Antibody mutations at a helix and loop patch of PYRAB09690

The surface this antibody covers is a patch of neighbouring helices and a short, lysine-rich loop. It belongs to the HTH asnC-type domain of PYRAB09690, an uncharacterized HTH-type transcriptional regulator from Pyrococcus abyssi.

Target sequence: LDDLDRAILKLLKKDARLTIAEISNQLKKPESTVHFRIKKLQERGIIEKYTIIVGEPIKPRKLALV

Starting antibody Fv: VH: QVQLVQSGAEVKKPGSSVKVSCKASGYSITTSIIEWVRQAPGQGLEWMGIILFIIDYTDYNQRFKGRVTITADESTSTAYMELSSLRSEDTAVYYCARSDPHNLRALDLWGQGTLVTVSS VL: DIVMTQTPLSLSVTPGQPASISCRSSQSLLDSNGKTYLHWYLQKPGQSPQLLIYEASNRFSGVPDRFSGSGSGTDFTLKISRVEAEDVGVYYCMQSYDLPYTFGQGTKLEIK

Predicted starting complex, target first:
Amino acid sequence: LDDLDRAILKLLKKDARLTIAEISNQLKKPESTVHFRIKKLQERGIIEKYTIIVGEPIKPRKLALV
Amino acid sequence: QVQLVQSGAEVKKPGSSVKVSCKASGYSITTSIIEWVRQAPGQGLEWMGIILFIIDYTDYNQRFKGRVTITADESTSTAYMELSSLRSEDTAVYYCARSDPHNLRALDLWGQGTLVTVSS
Amino acid sequence: DIVMTQTPLSLSVTPGQPASISCRSSQSLLDSNGKTYLHWYLQKPGQSPQLLIYEASNRFSGVPDRFSGSGSGTDFTLKISRVEAEDVGVYYCMQSYDLPYTFGQGTKLEIK
Repeated sequence: LDDLDRAILKLLKKDARLTIAEISNQLKKPESTVHFRIKKLQERGIIEKYTIIVGEPIKPRKLALV
Repeated sequence: QVQLVQSGAEVKKPGSSVKVSCKASGYSITTSIIEWVRQAPGQGLEWMGIILFIIDYTDYNQRFKGRVTITADESTSTAYMELSSLRSEDTAVYYCARSDPHNLRALDLWGQGTLVTVSS
Repeated sequence: DIVMTQTPLSLSVTPGQPASISCRSSQSLLDSNGKTYLHWYLQKPGQSPQLLIYEASNRFSGVPDRFSGSGSGTDFTLKISRVEAEDVGVYYCMQSYDLPYTFGQGTKLEIK
């Protein structure tokens, strides 16, 4: 991986909702370059999937079971 | 109000280094991109490099390869440009400037400039 | 690196007359998003550069409407419909399509 690939990965790790346009504007690279790099990272399995981390509501369910 | 305030003028000898500071006032540099541009006396503008603080990303103009280091200090909202192995050709006004990470790639806010004079 | 070429390098203009400055890039500055990453700056005597026009044709905040930008791809023009004394300085085009950013040589505008 070169420096551009690593920068793209760092941005997506901080906010996976970043669009190609937003990454392009931050790294000052053409959108076609960013799009191509992301596709290559996906094809190589470096980017496996996008997901979310689900928090729990603060509820005292344990008290109801006792 | 938003501004970039640079350190004062410097006189340096050939072979030494200079470190120019650029303090963001009215916002934190951690949310923006700082770029450095220089202008030799009577000459045009030359882009030197960029720092994107949030991911510790820098990129440099290859003309300065190995001589330029751009850093930032979040706690003081200050960016720095260090140019080493100074030559007389490095006599110039050094500017820091801001670009918007979201929409605008233009340099919309410029520091006042720092004159660096390299002479024996 | 993308080479930016400005013409003319110097202009002398009678107040109230129009002025036109050309900028040509060595490759297209049009990105797939439809934006053209060409910008114009004015550096007044003793001052830092200031943004006039962004993305080829958009006036930056506070810029008088006598300034206009046009062009696409590789050929760009800055026009001043009626030059005023305060317009004196050096005009630069700049591309931000790809790093390193590069500037034209500058066009010095003077009042005669």

Binder residues carry the label HC (heavy chain) or LC (light chain), unlabelled residues are the target's, and numbering is sequential along each chain. All structures and effects on binding are computed from a model's assessment of the interface, and none is measured.

At the start, HC I55 and HC Y57 lie against the helix bearing A7, while HC R105 reaches S24 and N25. The light chain covers the loop from K28 to P30 and the adjoining E31. Each round mutates the running best, and only an improvement replaces it.

1. Q: What does HC H to S at position 102 do? A: Predicted binding is essentially unchanged, so the starting design stays. The histidine, in CDR-H3, makes a backbone hydrogen bond to N25, which serine only grazes. HC N103 gains a hydrogen bond to N25, perhaps offsetting this loss and others at S24 and Q26.

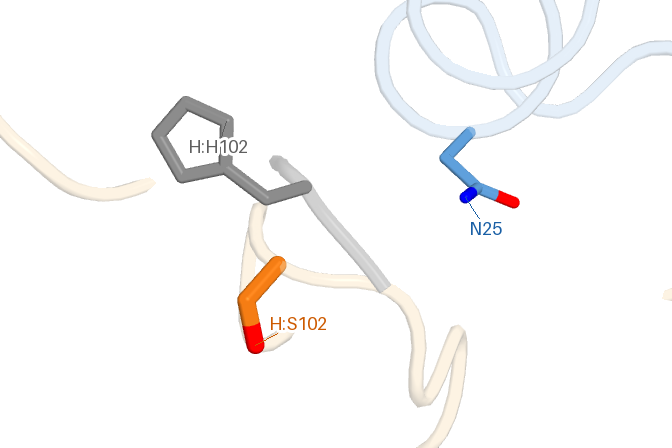
HC H to S at position 102 near target N25, with the old side chain gray, the new one orange and target residues blue. Each close-up shows one of several predicted models, with close polar atoms joined by dashes; the description keeps to bonds found in a majority of the models.

2. Q: How does LC D to E at position 31 fare? A: It is predicted to bind better and becomes the running best. Both acids, in CDR-L1, hydrogen-bond to the backbone of target E31 despite its like charge. Glutamate gives up packing on P30, and LC N33 loses its contacts with target E31, but LC L99 gains a backbone-to-backbone hydrogen bond with K28. The longer side chain may let the light chain settle differently on the loop.

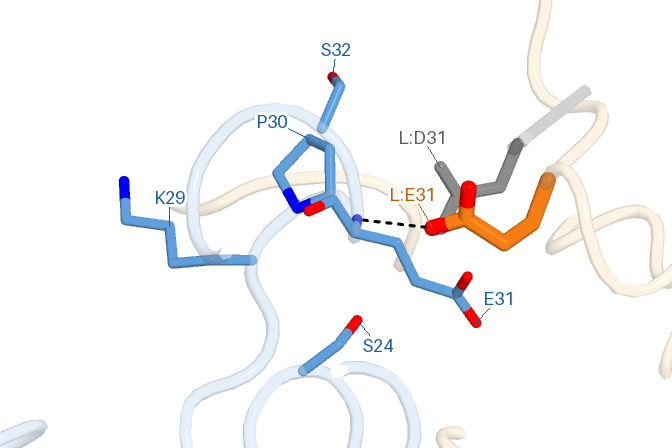
LC D to E at position 31, with target K29, P30 and E31.

3. Q: What follows from HC S to D at position 99, HC R to Y at position 105 and LC N to H at position 33? A: Predicted binding is greatly reduced, and the set is dropped. In the running best, HC S99 hydrogen-bonds to K28, HC R105 bonds to S24, N25 and the K29 backbone, and LC N33 only brushes target E31. The mutant cannot be placed reliably. Tyrosine probably cannot reproduce arginine's spread of hydrogen bonds, though no mutation is isolated.

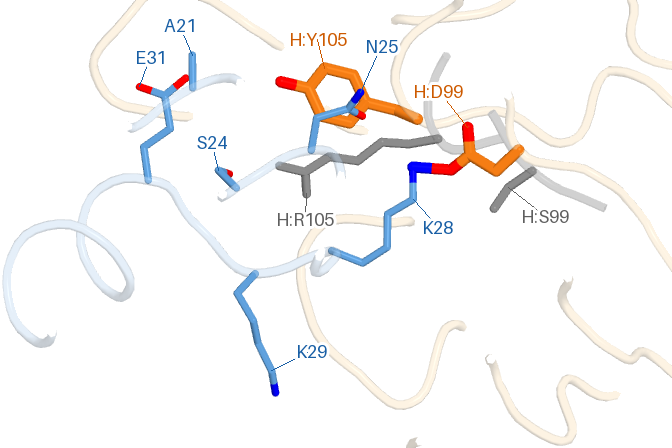
HC R to Y at position 105 and S to D at position 99, with target S24, N25, K28 and K29.

4. Q: Does HC P to L at position 101 matter? A: It is predicted to be harmless but brings no gain, and is not kept. Proline's backbone hydrogen bond with Q26 gives way to leucine packing on that residue. HC I55 loses contact with K14 and LC L99 its bond to K28, so the new packing may roughly balance the losses.

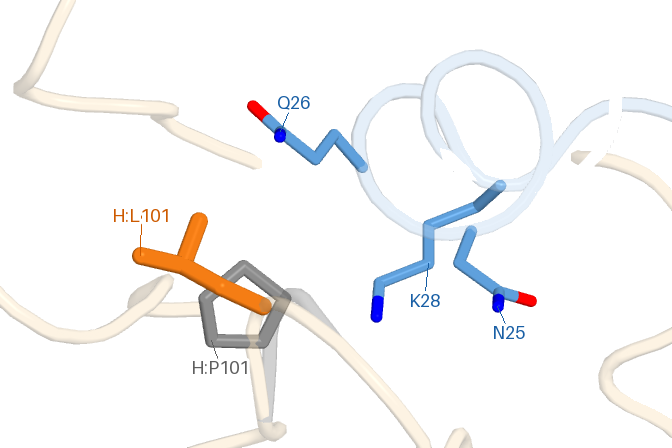
HC P to L at position 101, with target N25, Q26 and K28.

5. Q: What about HC I to L at position 34, I to A at position 54 and I to V at position 55? A: The trio is predicted to impair binding and is discarded. HC position 34 has no stable target contact either way. In CDR-H2, alanine trades packing on K14 for a backbone hydrogen bond, while valine bonds to K10 and keeps packing on K10 and L11 but loses A7 and K14. Smaller side chains plausibly cover this helix less well, though their separate effects are unknown.

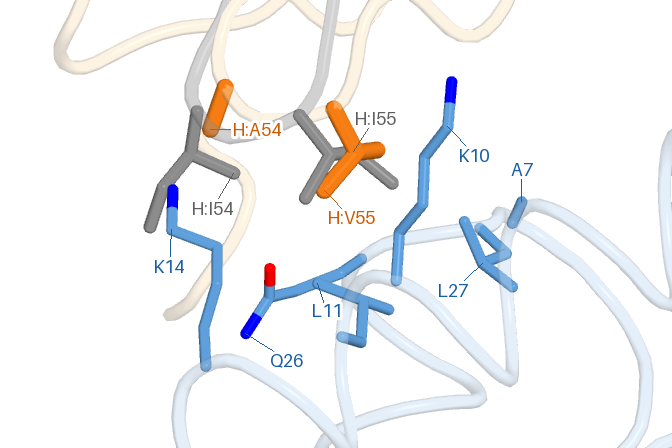
HC I to A at position 54 and I to V at position 55, with target A7, K10, L11 and K14.

6. Q: How do HC D to N at position 100, HC H to K at position 102 and LC L to G at position 99 compare? A: This design is predicted to bind worse, so the running best stands. The heavy-chain positions lose backbone hydrogen bonds to K28 and N25, and glycine loses leucine's packing and backbone bond with K28. New salt bridges, HC E35 to K28 and HC D59 to K29, apparently do not compensate.

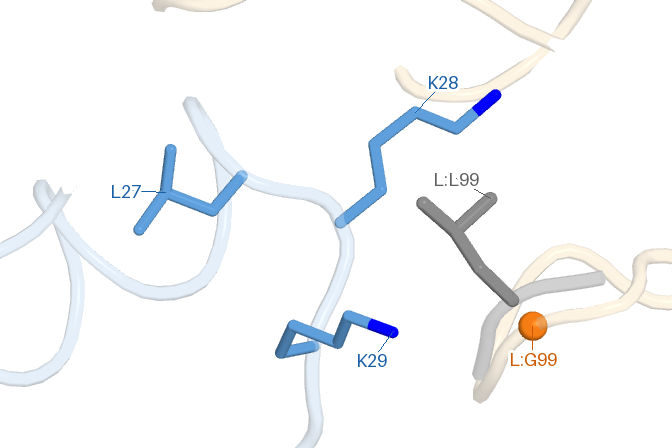
LC L to G at position 99, with target L27, K28 and K29.

7. Q: What comes of LC E to V at position 31, Y to W at position 97 and L to D at position 99? A: They are predicted to be very harmful together and are dropped. The original residues hold target E31, P30 and K28, respectively, and the mutant has no trustworthy pose. Changing all three may undo the light chain's fit along the loop.

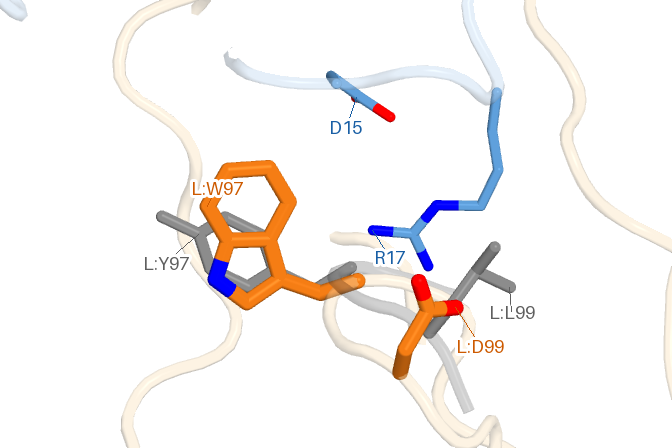
LC Y to W at position 97 and L to D at position 99, with target D15 and R17 and the old binder overlaid on the new pose.

8. Q: What is the effect of HC Y to N at position 57? A: Predicted binding falls sharply, and tyrosine stays. Its ring, in CDR-H2, rests on A7 and L27, whereas the asparagine mutant finds no dependable placement. This single mutation suggests that a small polar amide cannot replace the ring on that nonpolar patch.

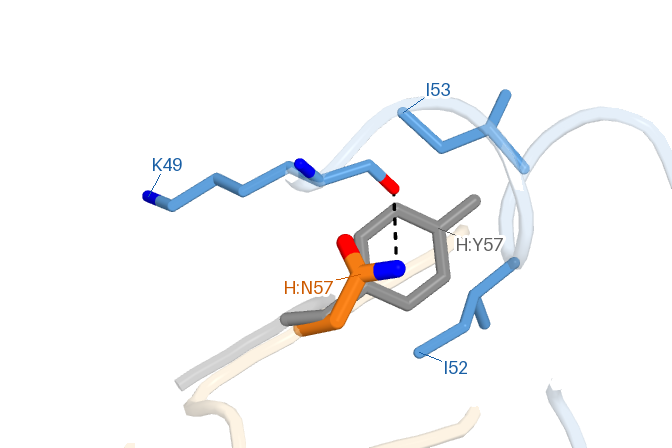
HC Y to N at position 57, overlaid on the new pose near target K49, I52 and I53.

9. Q: What happens with HC I to W at position 55, HC P to H at position 101 and LC D to V at position 98? A: The design is predicted to bind far worse and is set aside. Beforehand, HC I55 fits against A7, K10, L11 and K14, HC P101 bonds with the Q26 backbone, and LC D98 forms a salt bridge with K29. The new contacts are uncertain, but crowding by tryptophan and loss of the charge pair are both plausible causes.

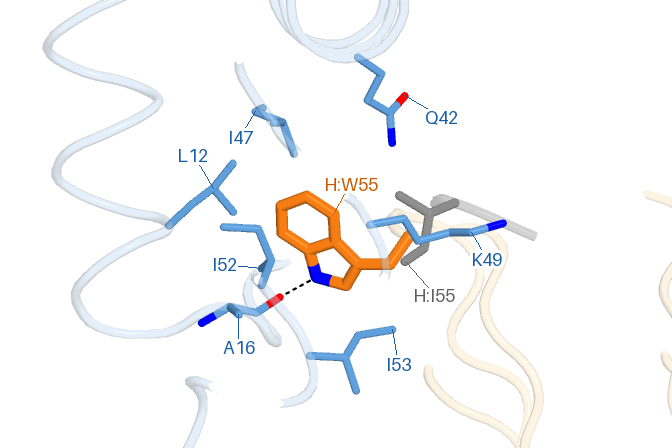
HC I to W at position 55, overlaid on the new pose near target L12, A16 and I47.

10. Q: How does LC Y to L at position 97 turn out? A: Predicted binding is reduced, so tyrosine remains. Both side chains, in CDR-L3, touch P30, and LC N33 even regains its contacts with target E31. Aromatic rings often stack well on proline, which may explain a difference that the contacts alone do not.

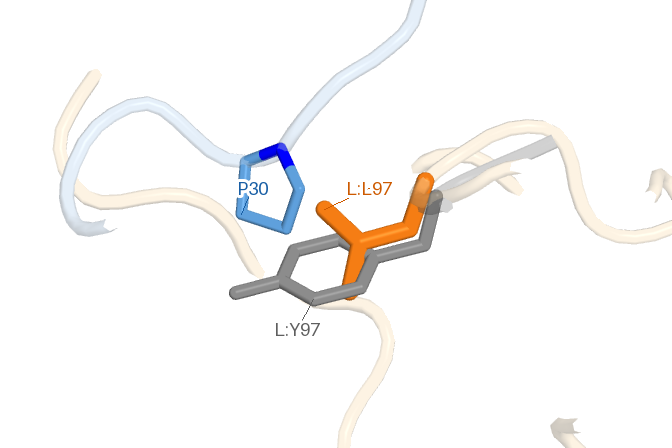
LC Y to L at position 97, with target P30.

11. Q: What does HC P to H at position 101 do alone? A: Predicted binding is about the same, and the mutation is not kept. Histidine loses the backbone bond with Q26 and makes no lasting contact, while other heavy-chain residues gain contacts with L11, N25 and K28. The position seems tolerant, which points suspicion in round 9 toward the other two mutations.

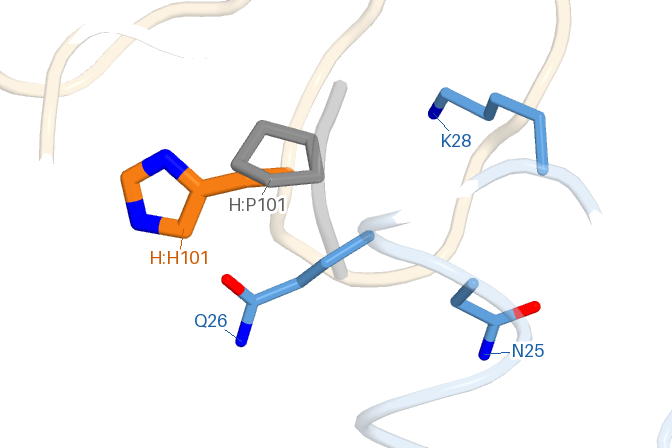
HC P to H at position 101, with target N25, Q26 and K28.

12. Q: What follows from HC T to K at position 31, D to L at position 100 and N to G at position 103? A: The set is predicted to be helpful and joins the running best. HC positions 31 and 103 have no stable target contact before or after, and leucine only skims K28, where aspartate makes a backbone hydrogen bond. Bonds to the Q26 and S24 backbones also disappear, so the contacts do not explain the gain.

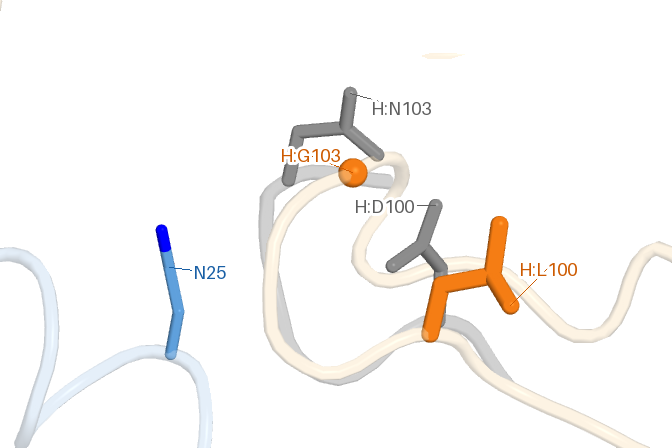
HC D to L at position 100 and N to G at position 103, with target N25.

13. Q: What about HC Y to L at position 57, HC R to Q at position 105 and LC N to H at position 33? A: The result is far inferior by the computed score and is dropped. It replaces the ring on D3, A7 and L27, the arginine bonded to S24, N25 and K29, and an asparagine bonded to target E31. No reliable pose emerges, possibly because two heavy-chain anchors change at once.

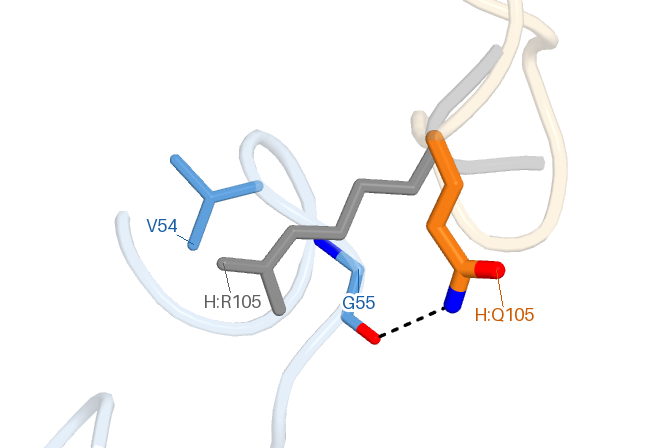
HC R to Q at position 105, overlaid on the new pose near target V54 and G55.

14. Q: How do HC P to L at position 101, LC E to D at position 31 and LC Y to L at position 101 fare? A: Predicted binding is improved, and all three carry forward, reversing round 2. HC L101 keeps packing on Q26, and LC D31 regains P30. LC L101 gives up tyrosine's contact with K28, which now forms a salt bridge with HC E35, while HC G103 gains a backbone bond to N25. Removing the ring may give the lysine room to reach the acid, but no single mutation can be credited.

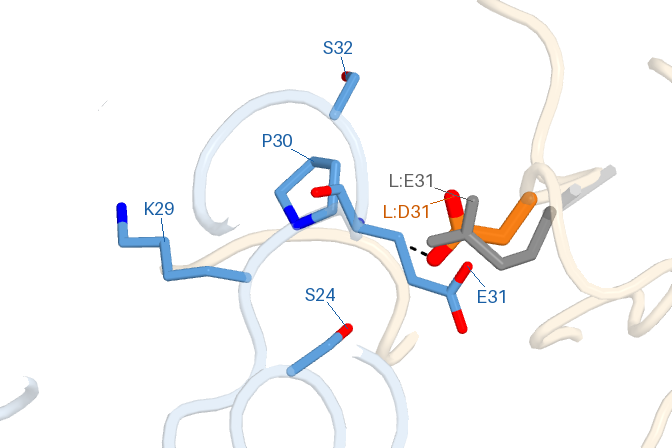
LC E to D at position 31, with target K29, P30 and E31.

15. Q: What comes of HC I to Q at position 50, HC I to M at position 55 and LC S to W at position 96? A: They are predicted to impair binding severely and are discarded. HC I50 and LC S96 sit at the fringe of K28, and HC I55 spans the helix from A7 to K14. With the new pose uncertain, crowding around K28 and a poorer helix fit are only possibilities.

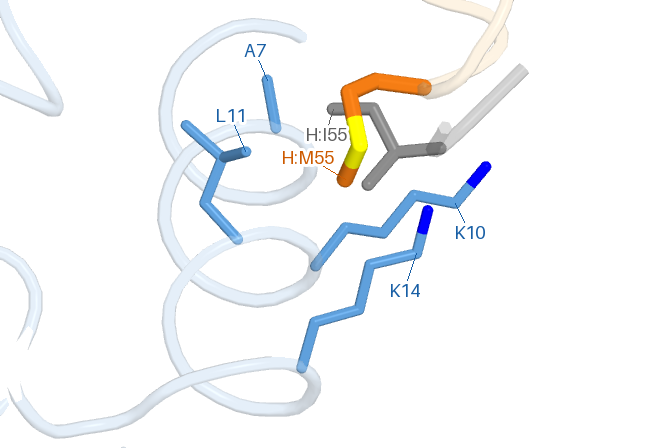
HC I to M at position 55, with target A7, K10, L11 and K14.

16. Q: What is the effect of HC I to Y at position 54? A: It is predicted to be roughly neutral, and isoleucine stays. Tyrosine retains the packing on L11 and K14 and adds hydrogen bonds to K14 and Q26. Meanwhile HC Y57 loses D3 and LC N33 loses a backbone bond to target E31, which may cancel any benefit.

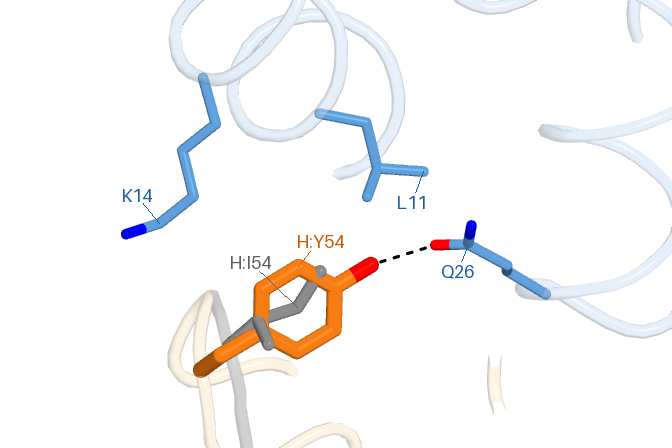
HC I to Y at position 54, with target L11, K14 and Q26.

17. Q: What happens with HC Y to F at position 57, HC L to P at position 101 and LC L to G at position 99? A: The design is predicted to bind much worse and is not kept. It has no credible pose. The mutations remove the hydroxyl from the ring lying on D3, A7 and L27, and replace the leucines on Q26 and K28. Proline and leucine are about equal in round 4, so the other two mutations are likelier causes.

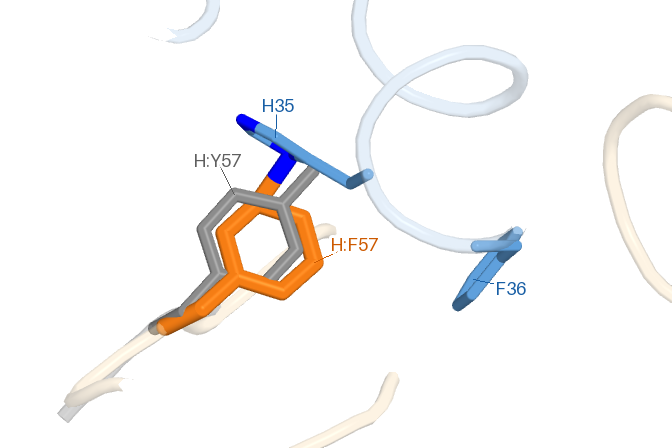
HC Y to F at position 57, overlaid on the new pose near target H35 and F36.

18. Q: How does LC D to K at position 31 turn out? A: It is predicted to be strongly harmful, and aspartate remains. Aspartate lies against P30 and target E31 and bonds to the latter's backbone. Lysine would remove a like-charge pairing, yet the mutant cannot be placed with confidence. Perhaps accepting a backbone hydrogen bond, which both acids can do and a lysine side chain cannot, matters more than the repulsion.

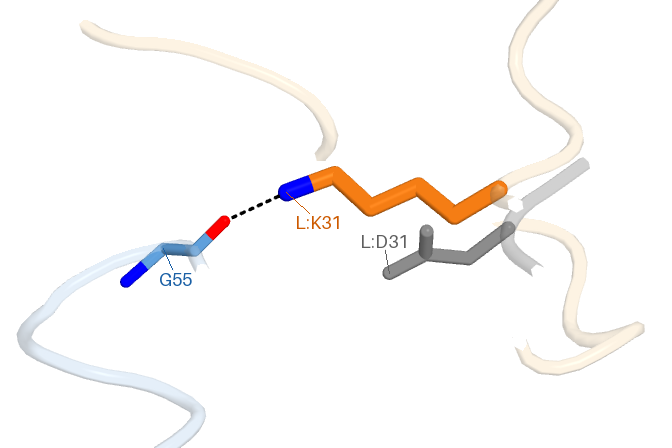
LC D to K at position 31, overlaid on the new pose near target G55.

19. Q: What do HC Y to L at position 57, HC G to Q at position 103 and LC L to Y at position 99 do? A: Predicted binding is greatly reduced, and the running best stands. The original residues supply ring packing on D3, A7 and L27, a backbone bond to N25, and a close fit to K28. The mutant's pose is unreliable. Losing the ring would fit round 8, but the other mutations may contribute.

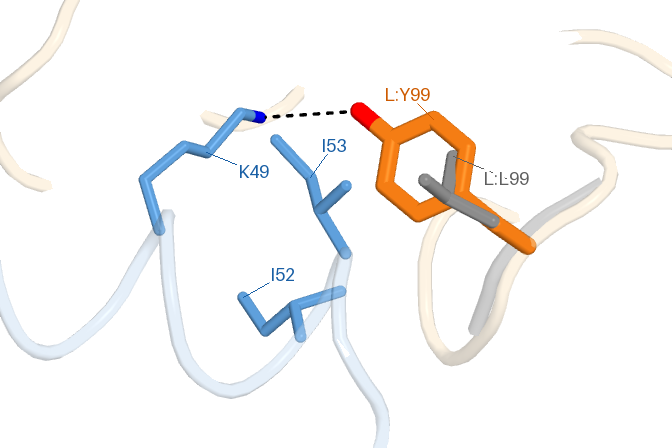
LC L to Y at position 99, overlaid on the new pose near target K49, I52 and I53.

The overall best is the design from round 14, which is predicted to bind far better than the start. Its new residues are HC K31, HC L100, HC L101, HC G103 and LC L101.

Final sequence: VH: QVQLVQSGAEVKKPGSSVKVSCKASGYSITKSIIEWVRQAPGQGLEWMGIILFIIDYTDYNQRFKGRVTITADESTSTAYMELSSLRSEDTAVYYCARSLLHGLRALDLWGQGTLVTVSS VL: DIVMTQTPLSLSVTPGQPASISCRSSQSLLDSNGKTYLHWYLQKPGQSPQLLIYEASNRFSGVPDRFSGSGSGTDFTLKISRVEAEDVGVYYCMQSYDLPLTFGQGTKLEIK

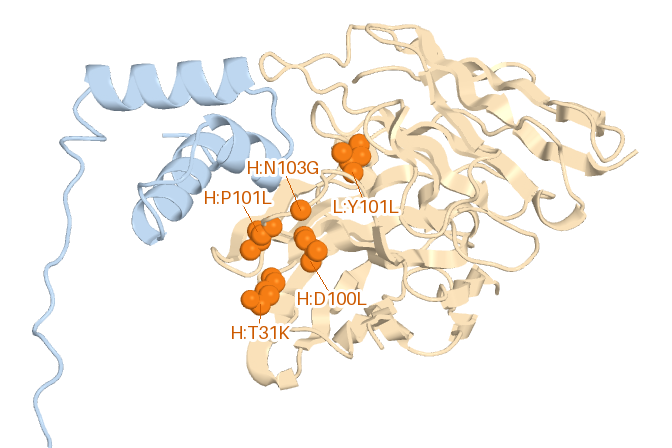
The whole final complex, with the target pale blue, the binder pale orange and side chains that differ from the start as orange spheres.

On the helical surface, the predictions favor substantial nonpolar side chains: tyrosine at HC 57 over A7 and L27, isoleucine at HC 55 along A7 to K14, and isoleucine or tyrosine at HC 54. Along the loop, they favor an acid at LC 31 for the backbone of target E31 and tyrosine at LC 97 on P30. HC R105 near S24, LC D98 paired with K29, and LC L99 and HC S99 around K28 also appear worth keeping, although they are changed only in combinations. HC E35 supplies a charged partner for K28 in the final model.

HC positions 101 and 102 tolerate the single substitutions tried. The predictions argue against a small polar residue at HC 57, lysine at LC 31, leucine at LC 97, and combinations that shrink the side chains covering the helix.